# Recognition of a bacterial universal stress protein by a minibinder

The starting design is a 64-residue minibinder with three strands and a helix, and modelling cannot place it reliably on its target, a bacterial universal stress protein. All structures and binding changes described here are computed, and none has been confirmed by measurement.

Target sequence: MKHILCATDGSHSAMKAVDFAVELAKSVGAKLTFIHVLRPTSEDISHSYFWDSSILDAADAQIQQELREAMVRATSQGLEEVFCTTAAGHDIAKAIVDYAEKHEHDHVVTGSVGRSGIAKVLLGSIAQHIVQRSHCPVTIVR

Starting design: QEFEYFLFKISEKSGIALVRVRLPGGYEVDVAVNRNDDDDSSDPRFSLFLYLLRKLREYRRRRQ

Each mutant is made from the working design, the best so far, and compared with it. Mutations are discarded unless said to be kept. Residues belong to the binder unless marked as the target's.

## The third strand and the helix face

The first mutant combines p.Val29Leu and p.Asn36Lys in the third strand, where neither original residue has contacts that can be trusted. In silico, affinity improves greatly over the start, and this becomes the working design. The binder now has a defined pose, with Leu29 against target Phe20, Thr139 and Val141, while Lys36 only grazes target Gln132. Leucine plausibly fills a largely hydrophobic patch better than the shorter valine, although neither mutation is tested alone.

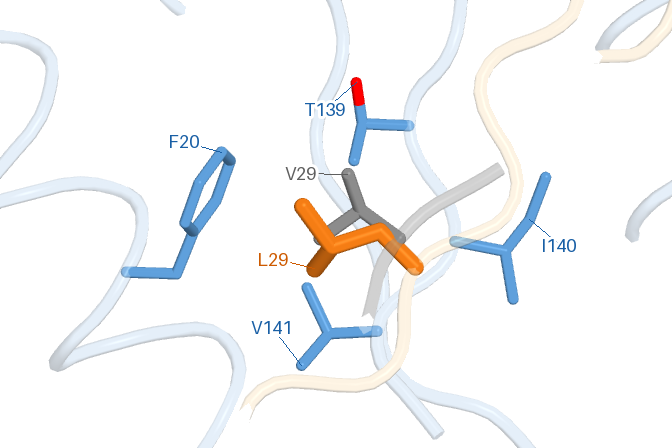
The p.Val29Leu site beside target Phe20, Thr139, Ile140 and Val141, with the old side chain gray, the new one orange and target residues blue. In every panel, a dashed line is a polar contact in that particular model; the text counts only contacts that most of the models share.

Next come p.Phe8Leu, p.Val31Asn and p.Tyr59Trp. Phe8 rests on target Leu122, Val31 brushes target Val138 and Thr139, and Tyr59 hydrogen-bonds to target Glu23. The mutant is predicted to bind far less strongly than the working design. No reliable pose remains, so the cause is uncertain; losing an aromatic ring or placing polar asparagine in the strand could each contribute.

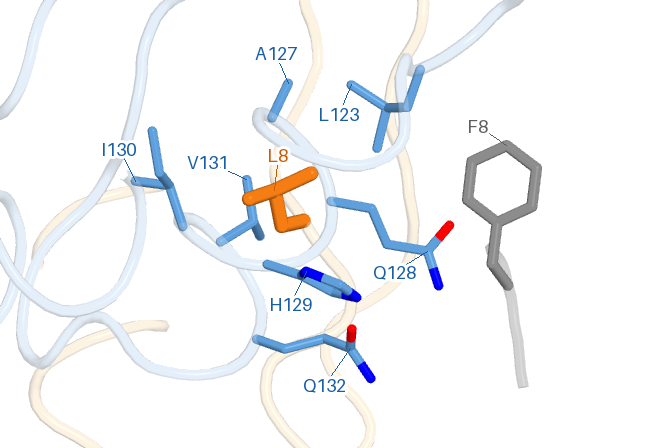
The p.Phe8Leu site, laid onto the earlier pose, near target Leu123, Gln128 and Val131.

Another mutant joins p.Tyr59Trp to p.Ser14Val and p.Asp38Gly. Tyr59 has its bond to target Glu23, while Ser14 and Asp38 make no lasting contact. The computed effect is to boost binding, and all three mutations are kept. Trp59 lies across target Phe20, Glu23 and Leu24, while Val14 and Gly38 stay clear. Elsewhere, Asn34 gains hydrogen bonds to the backbone of target Val131 and Ser134, and Ile16 leaves target Leu123. The broad indole covering the target's helix is the likeliest contributor, which would put the preceding loss down to position 8 or 31.

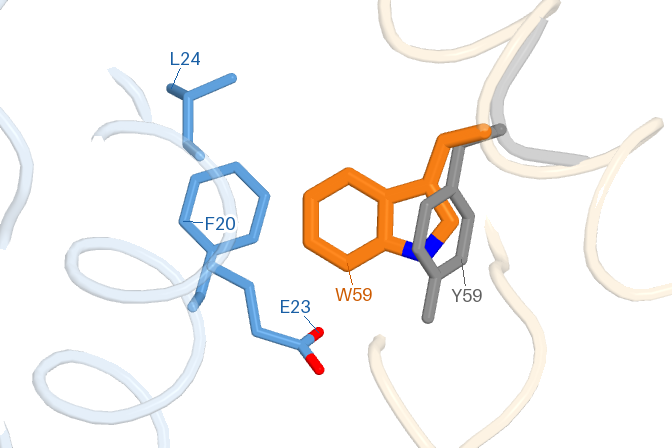
The p.Tyr59Trp site with target Phe20, Glu23 and Leu24.

## The middle of the helix

A further mutant carries p.Ile10Leu, p.Lys13Glu and p.Leu52His. Ile10 touches target Gln128, Lys13 sits in a loop without a partner, and Leu52 nestles among target Met1, Leu24 and His107. Where these mutations are made, predicted affinity falls sharply. Leu10 keeps its contact and adds target Gln132, but His52 meets only target Met1 and Val28. Tyr51, Lys55 and Trp59 each lose a contact, suggesting that the polar ring unseats the helix.

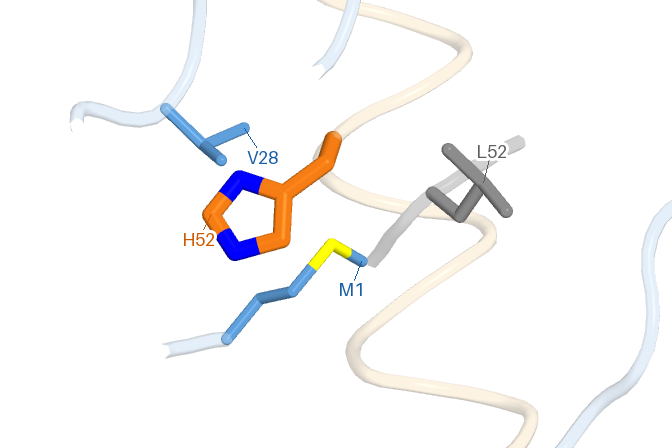
The p.Leu52His site with target Met1 and Val28, the old binder laid onto the new pose.

The same p.Leu52His is then paired with p.Ser41Ile, at a loop position with no stable target contact. The computed verdict is severe impairment of binding. Ile41 remains unengaged, His52 again trades target Leu24 and His107 for target Val28, and Leu48 and Phe49 leave target Pro137. The repeated shift implicates histidine, which is flatter and more polar than leucine.

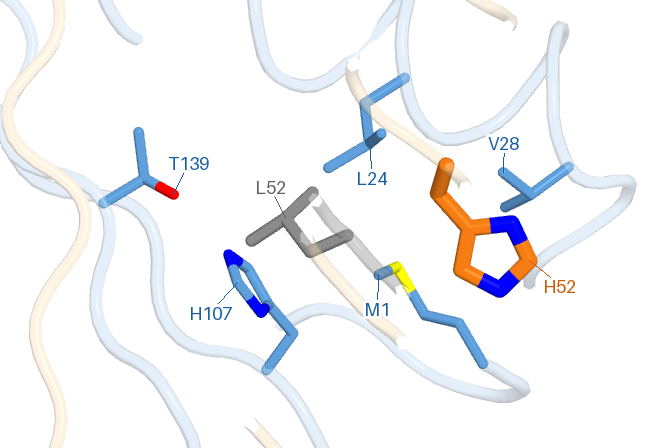
The p.Leu52His site among target Met1, Leu24, Val28, His107 and Thr139.

## The sheet, the helix and the loops

Across the sheet, p.Ile10Gln, p.Leu18Tyr and p.Glu28Leu replace residues touching target Gln128, Leu123 and Arg142, respectively, the last through both a salt bridge and backbone pairing. The working design is predicted to remain the better binder. Tyr18 holds its contact, Gln10 disengages, and Leu28 keeps the backbone bond without the salt bridge. Phe6 and Phe8 also leave target Leu122, so lost charge pairing and a loosened first strand may both matter.

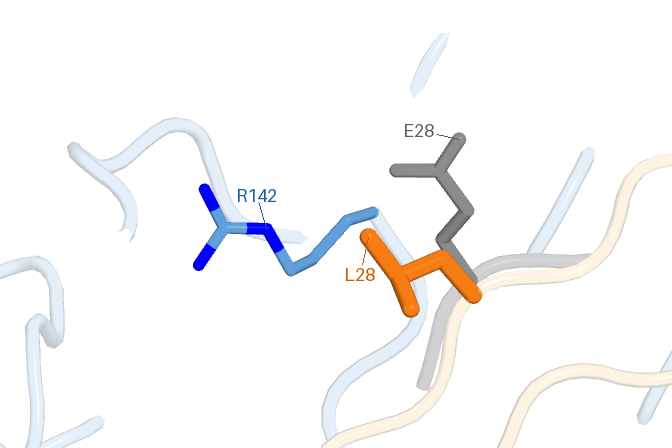
The p.Glu28Leu site beside target Arg142.

On the helix, p.Leu50Phe alters a residue with no regular partner, while p.Leu52His again alters the contact with target Met1, Leu24 and His107. In silico, affinity declines steeply. Phe50 finds no partner, His52 shifts toward target Val28 as before, and Phe6, Phe8 and Ile10 lose their contacts. A poor fit at position 52 may therefore disturb even the sheet.

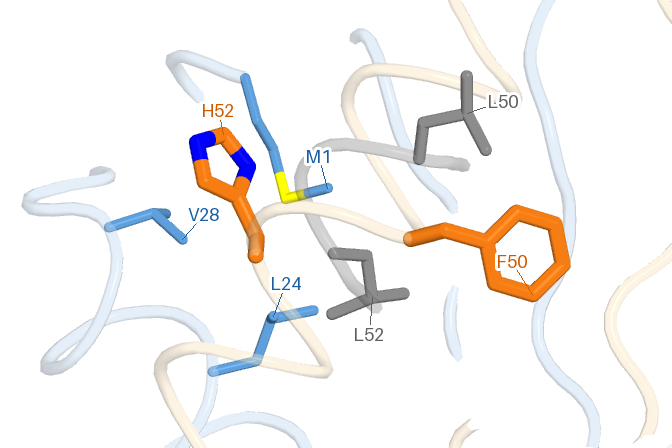
The p.Leu52His and p.Leu50Phe sites with target Met1, Leu24 and Val28, the old binder laid onto the new pose.

The pair p.Arg35Leu and p.Asp37Asn changes the end of the third strand and the following loop, where neither residue steadily meets the target. This mutant is predicted to bind less strongly. The new residues are equally unengaged, yet Phe6 and Ile10 lose contacts and Asn34 loses its bond to target Val131. Local contacts do not explain the result.

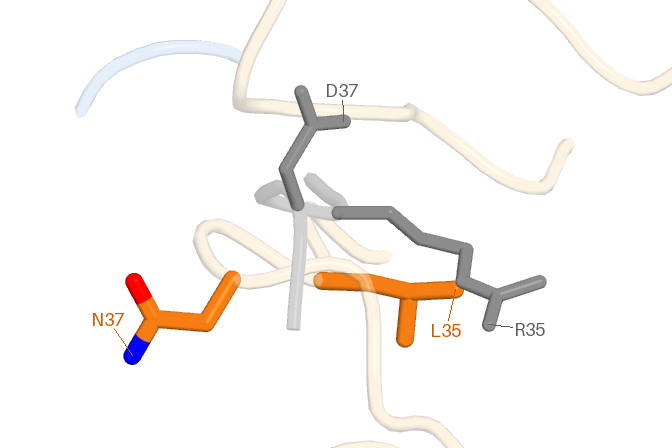
The p.Arg35Leu and p.Asp37Asn sites, with no target residue near enough to draw.

Next, p.Gly25Ser and p.Asp43Glu, both at loop positions lacking target partners, accompany p.Leu52His. Their modelled effect is to reduce binding greatly. The loop residues stay unengaged, and His52 once more gives up target Leu24 and His107. The same loss alongside such different companions argues that this site favors leucine, although histidine is never tested alone.

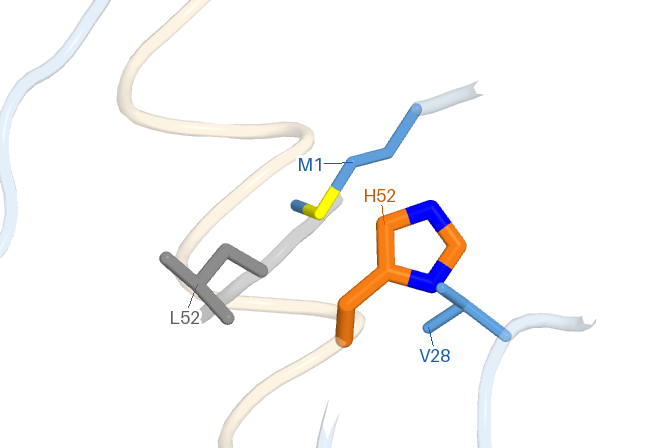
The p.Leu52His site near target Met1 and Val28, with the old binder superposed on the new pose.

## Along the target's last strand

The mutations p.Leu29Phe, p.Leu48Met and p.Phe49Met replace the leucine on target Phe20, Thr139 and Val141 and the helix residues on target Pro137. With them, predicted affinity drops a long way. Phe29 retains leucine's partners, but Met48 merely brushes target Met1, and Met49 has no lasting contact. Flexible methionines probably cover the proline ring poorly, though extra bulk at position 29 could also displace the binder.

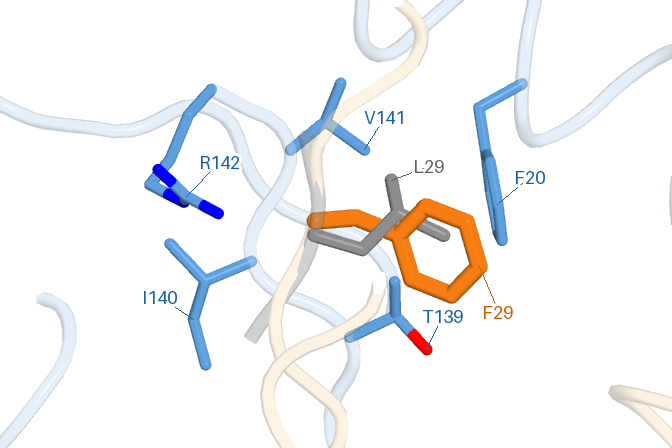
The p.Leu29Phe site with target Phe20 and Thr139 through Arg142.

The following mutant combines p.Ile10Leu, p.Leu18Gly and p.Asp30Phe. Ile10 and Leu18 touch target Gln128 and Leu123, respectively; Asp30 pairs with the backbone of target Ile140 and forms a salt bridge with target Arg142. The predicted verdict is heavily impaired binding. Leu10 moves to target Gln132, and Gly18 loses contact. Phe30 keeps the backbone bond and lies against target Leu123, Ile140 and Arg142, but this apparently cannot replace the salt bridge and the missing leucine. Glycine may also destabilize the strand.

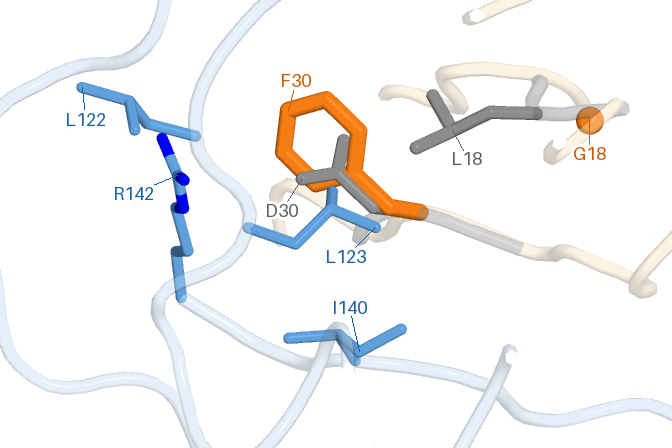
The p.Asp30Phe and p.Leu18Gly sites with target Leu122, Leu123, Ile140 and Arg142.

With p.Ile10Val, p.Glu28Tyr and p.Arg45Lys, the contacts concerned are Ile10 on target Gln128, Glu28 on target Arg142, and Arg45 on target His135 and Cys136. The working design is expected to be much the better binder. The mutant cannot be placed with confidence, so any reason is tentative: it removes an acid beside arginine while shortening the other contacting side chains.

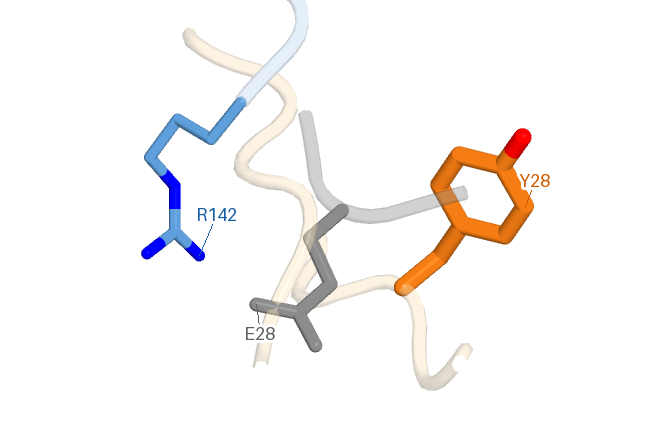
The p.Glu28Tyr site, laid onto the earlier pose, beside target Arg142.

## Around the target's first helix

Another set comprises p.Lys13Pro, p.Leu52Asn and p.Trp59Tyr. Lys13 has no partner, whereas Leu52 and Trp59 share target Leu24 among their contacts. In silico, affinity declines greatly. Asn52 retains only target Met1, Tyr59 just skims target Glu23, Lys26 and Ser27, and Asn34 loses hydrogen bonds to the target's backbone. Reduced hydrophobic cover around target Leu24 is a likely cause, although proline may also distort its loop.

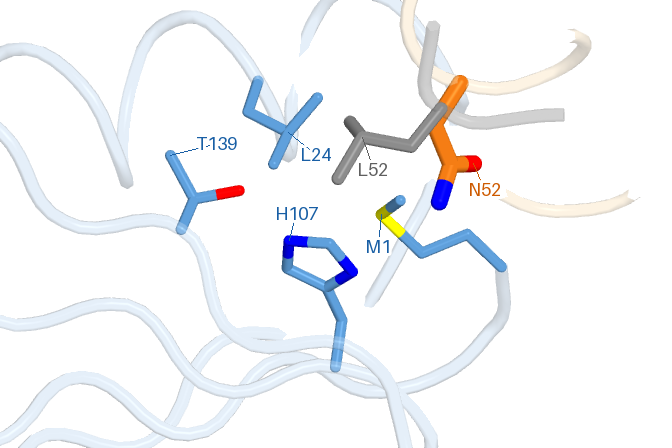
The p.Leu52Asn site with target Met1, Leu24, His107 and Thr139.

The mutations p.Glu28Tyr, p.Leu29Tyr and p.Arg62His alter the salt bridge to target Arg142, the packing around target Phe20, and a glancing contact with target Ser27. This mutant is predicted to bind far more weakly. It has no dependable pose to explain why, but burying a tyrosine hydroxyl at position 29 could compound the loss of the neighboring acid.

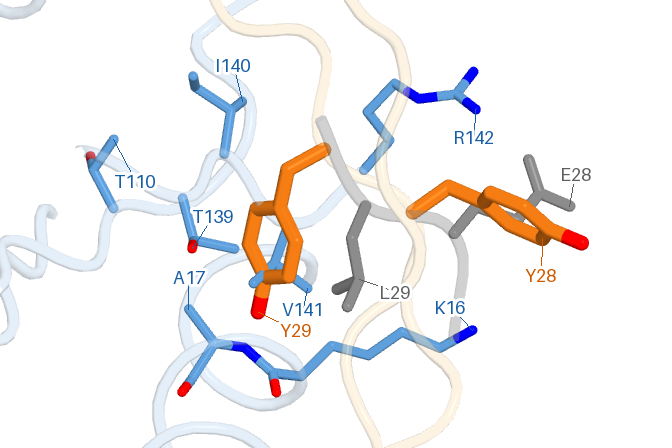
The p.Leu29Tyr and p.Glu28Tyr sites, laid onto the earlier pose, near target Lys16, Ala17 and Thr139 through Arg142.

Next are p.Leu23Arg, p.Lys55Gln and p.Arg62Ile. Lys55 leans on target Val28, while Leu23 and Arg62 scarcely reach target Phe20 and Ser27, respectively. The computed effect is a large reduction in binding. The pose becomes uncertain, which such modest contacts do not readily explain; arginine at position 23 might disturb the binder's own fold.

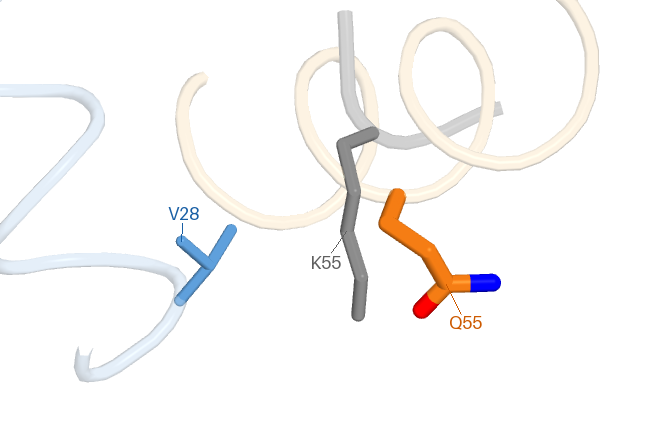
The p.Lys55Gln site, laid onto the earlier pose, beside target Val28.

## Around the target's terminal arginine

A further mutant carries p.Arg20Gln, p.Ala32Val and p.Arg45Asn. Arg20 hydrogen-bonds to the backbone of target Leu122 and lies against target Arg142 despite their like charges. Ala32 touches target Val131 and pairs with target Val138, and Arg45 rests on target His135 and Cys136. Here predicted affinity falls. Val32 preserves alanine's contacts, Gln20 disengages, and Asn45 exchanges packing for a hydrogen bond to the backbone of target His135. The reach of the arginines may be worth more than relief from charge repulsion.

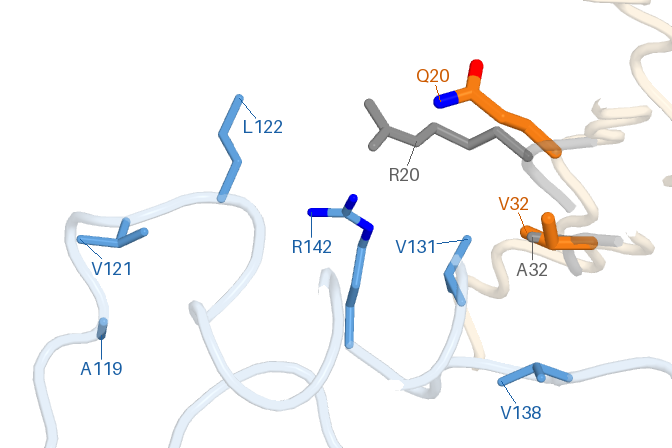
The p.Ala32Val and p.Arg20Gln sites with target Leu122, Val131, Val138 and Arg142.

The set p.Glu28Asp, p.Phe49Lys and p.Leu52Ala changes the glutamate paired with target Arg142, the ring on target Pro137, and the leucine among target Met1, Leu24 and His107. The computed verdict is a major impairment of binding. Asp28 keeps the backbone bond but loses the salt bridge, suggesting that length matters as well as charge. Neither Lys49 nor Ala52 holds a contact, so lost hydrophobic packing probably contributes too.

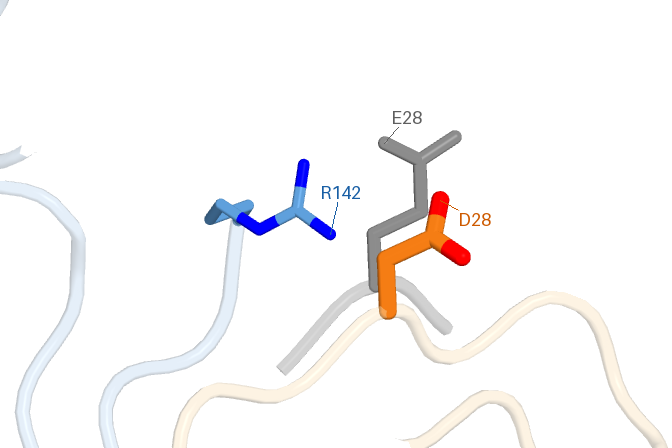
The p.Glu28Asp site beside target Arg142.

## The interface as a whole

The best design overall carries p.Ser14Val, p.Val29Leu, p.Asn36Lys, p.Asp38Gly and p.Tyr59Trp. It is predicted to bind far better than the start, through a confidently modelled interface.

Final design: QEFEYFLFKISEKVGIALVRVRLPGGYELDVAVNRKDGDDSSDPRFSLFLYLLRKLREWRRRRQ

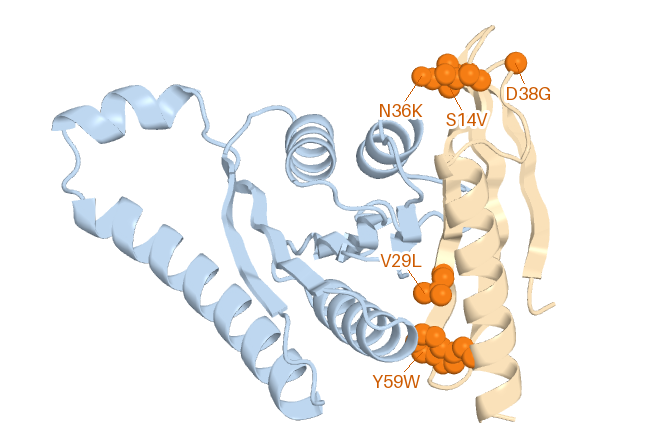
The final complex, with the target pale blue, the binder pale orange and side chains that differ from the start as orange spheres.

The predictions favor a binder that extends the target's sheet, pairing the backbone of positions 28, 30 and 32 with target Arg142, Ile140 and Val138. Glu28 and Asp30 complement the target's terminal arginine, and Leu29 between them packs against target Phe20, Thr139 and Val141. Phe6, Phe8 and Leu18 cover target Leu122 and Leu123, and Ile10 meets target Gln128, while Arg20 and Asn34 hydrogen-bond to the target's backbone.

On the helix, they favor a long side chain at 45, hydrophobic Leu48 and Phe49 over target Pro137, leucine at 52, and tryptophan at 59 across target Phe20, Glu23 and Leu24. They disfavor polar or small residues at 52 most consistently. More tentatively, since every mutation has companions, they argue against aromatic rings at 29, shortening or removing the acids, stripping hydrophobic side chains from the sheet, and assuming that residues outside the interface can be changed freely.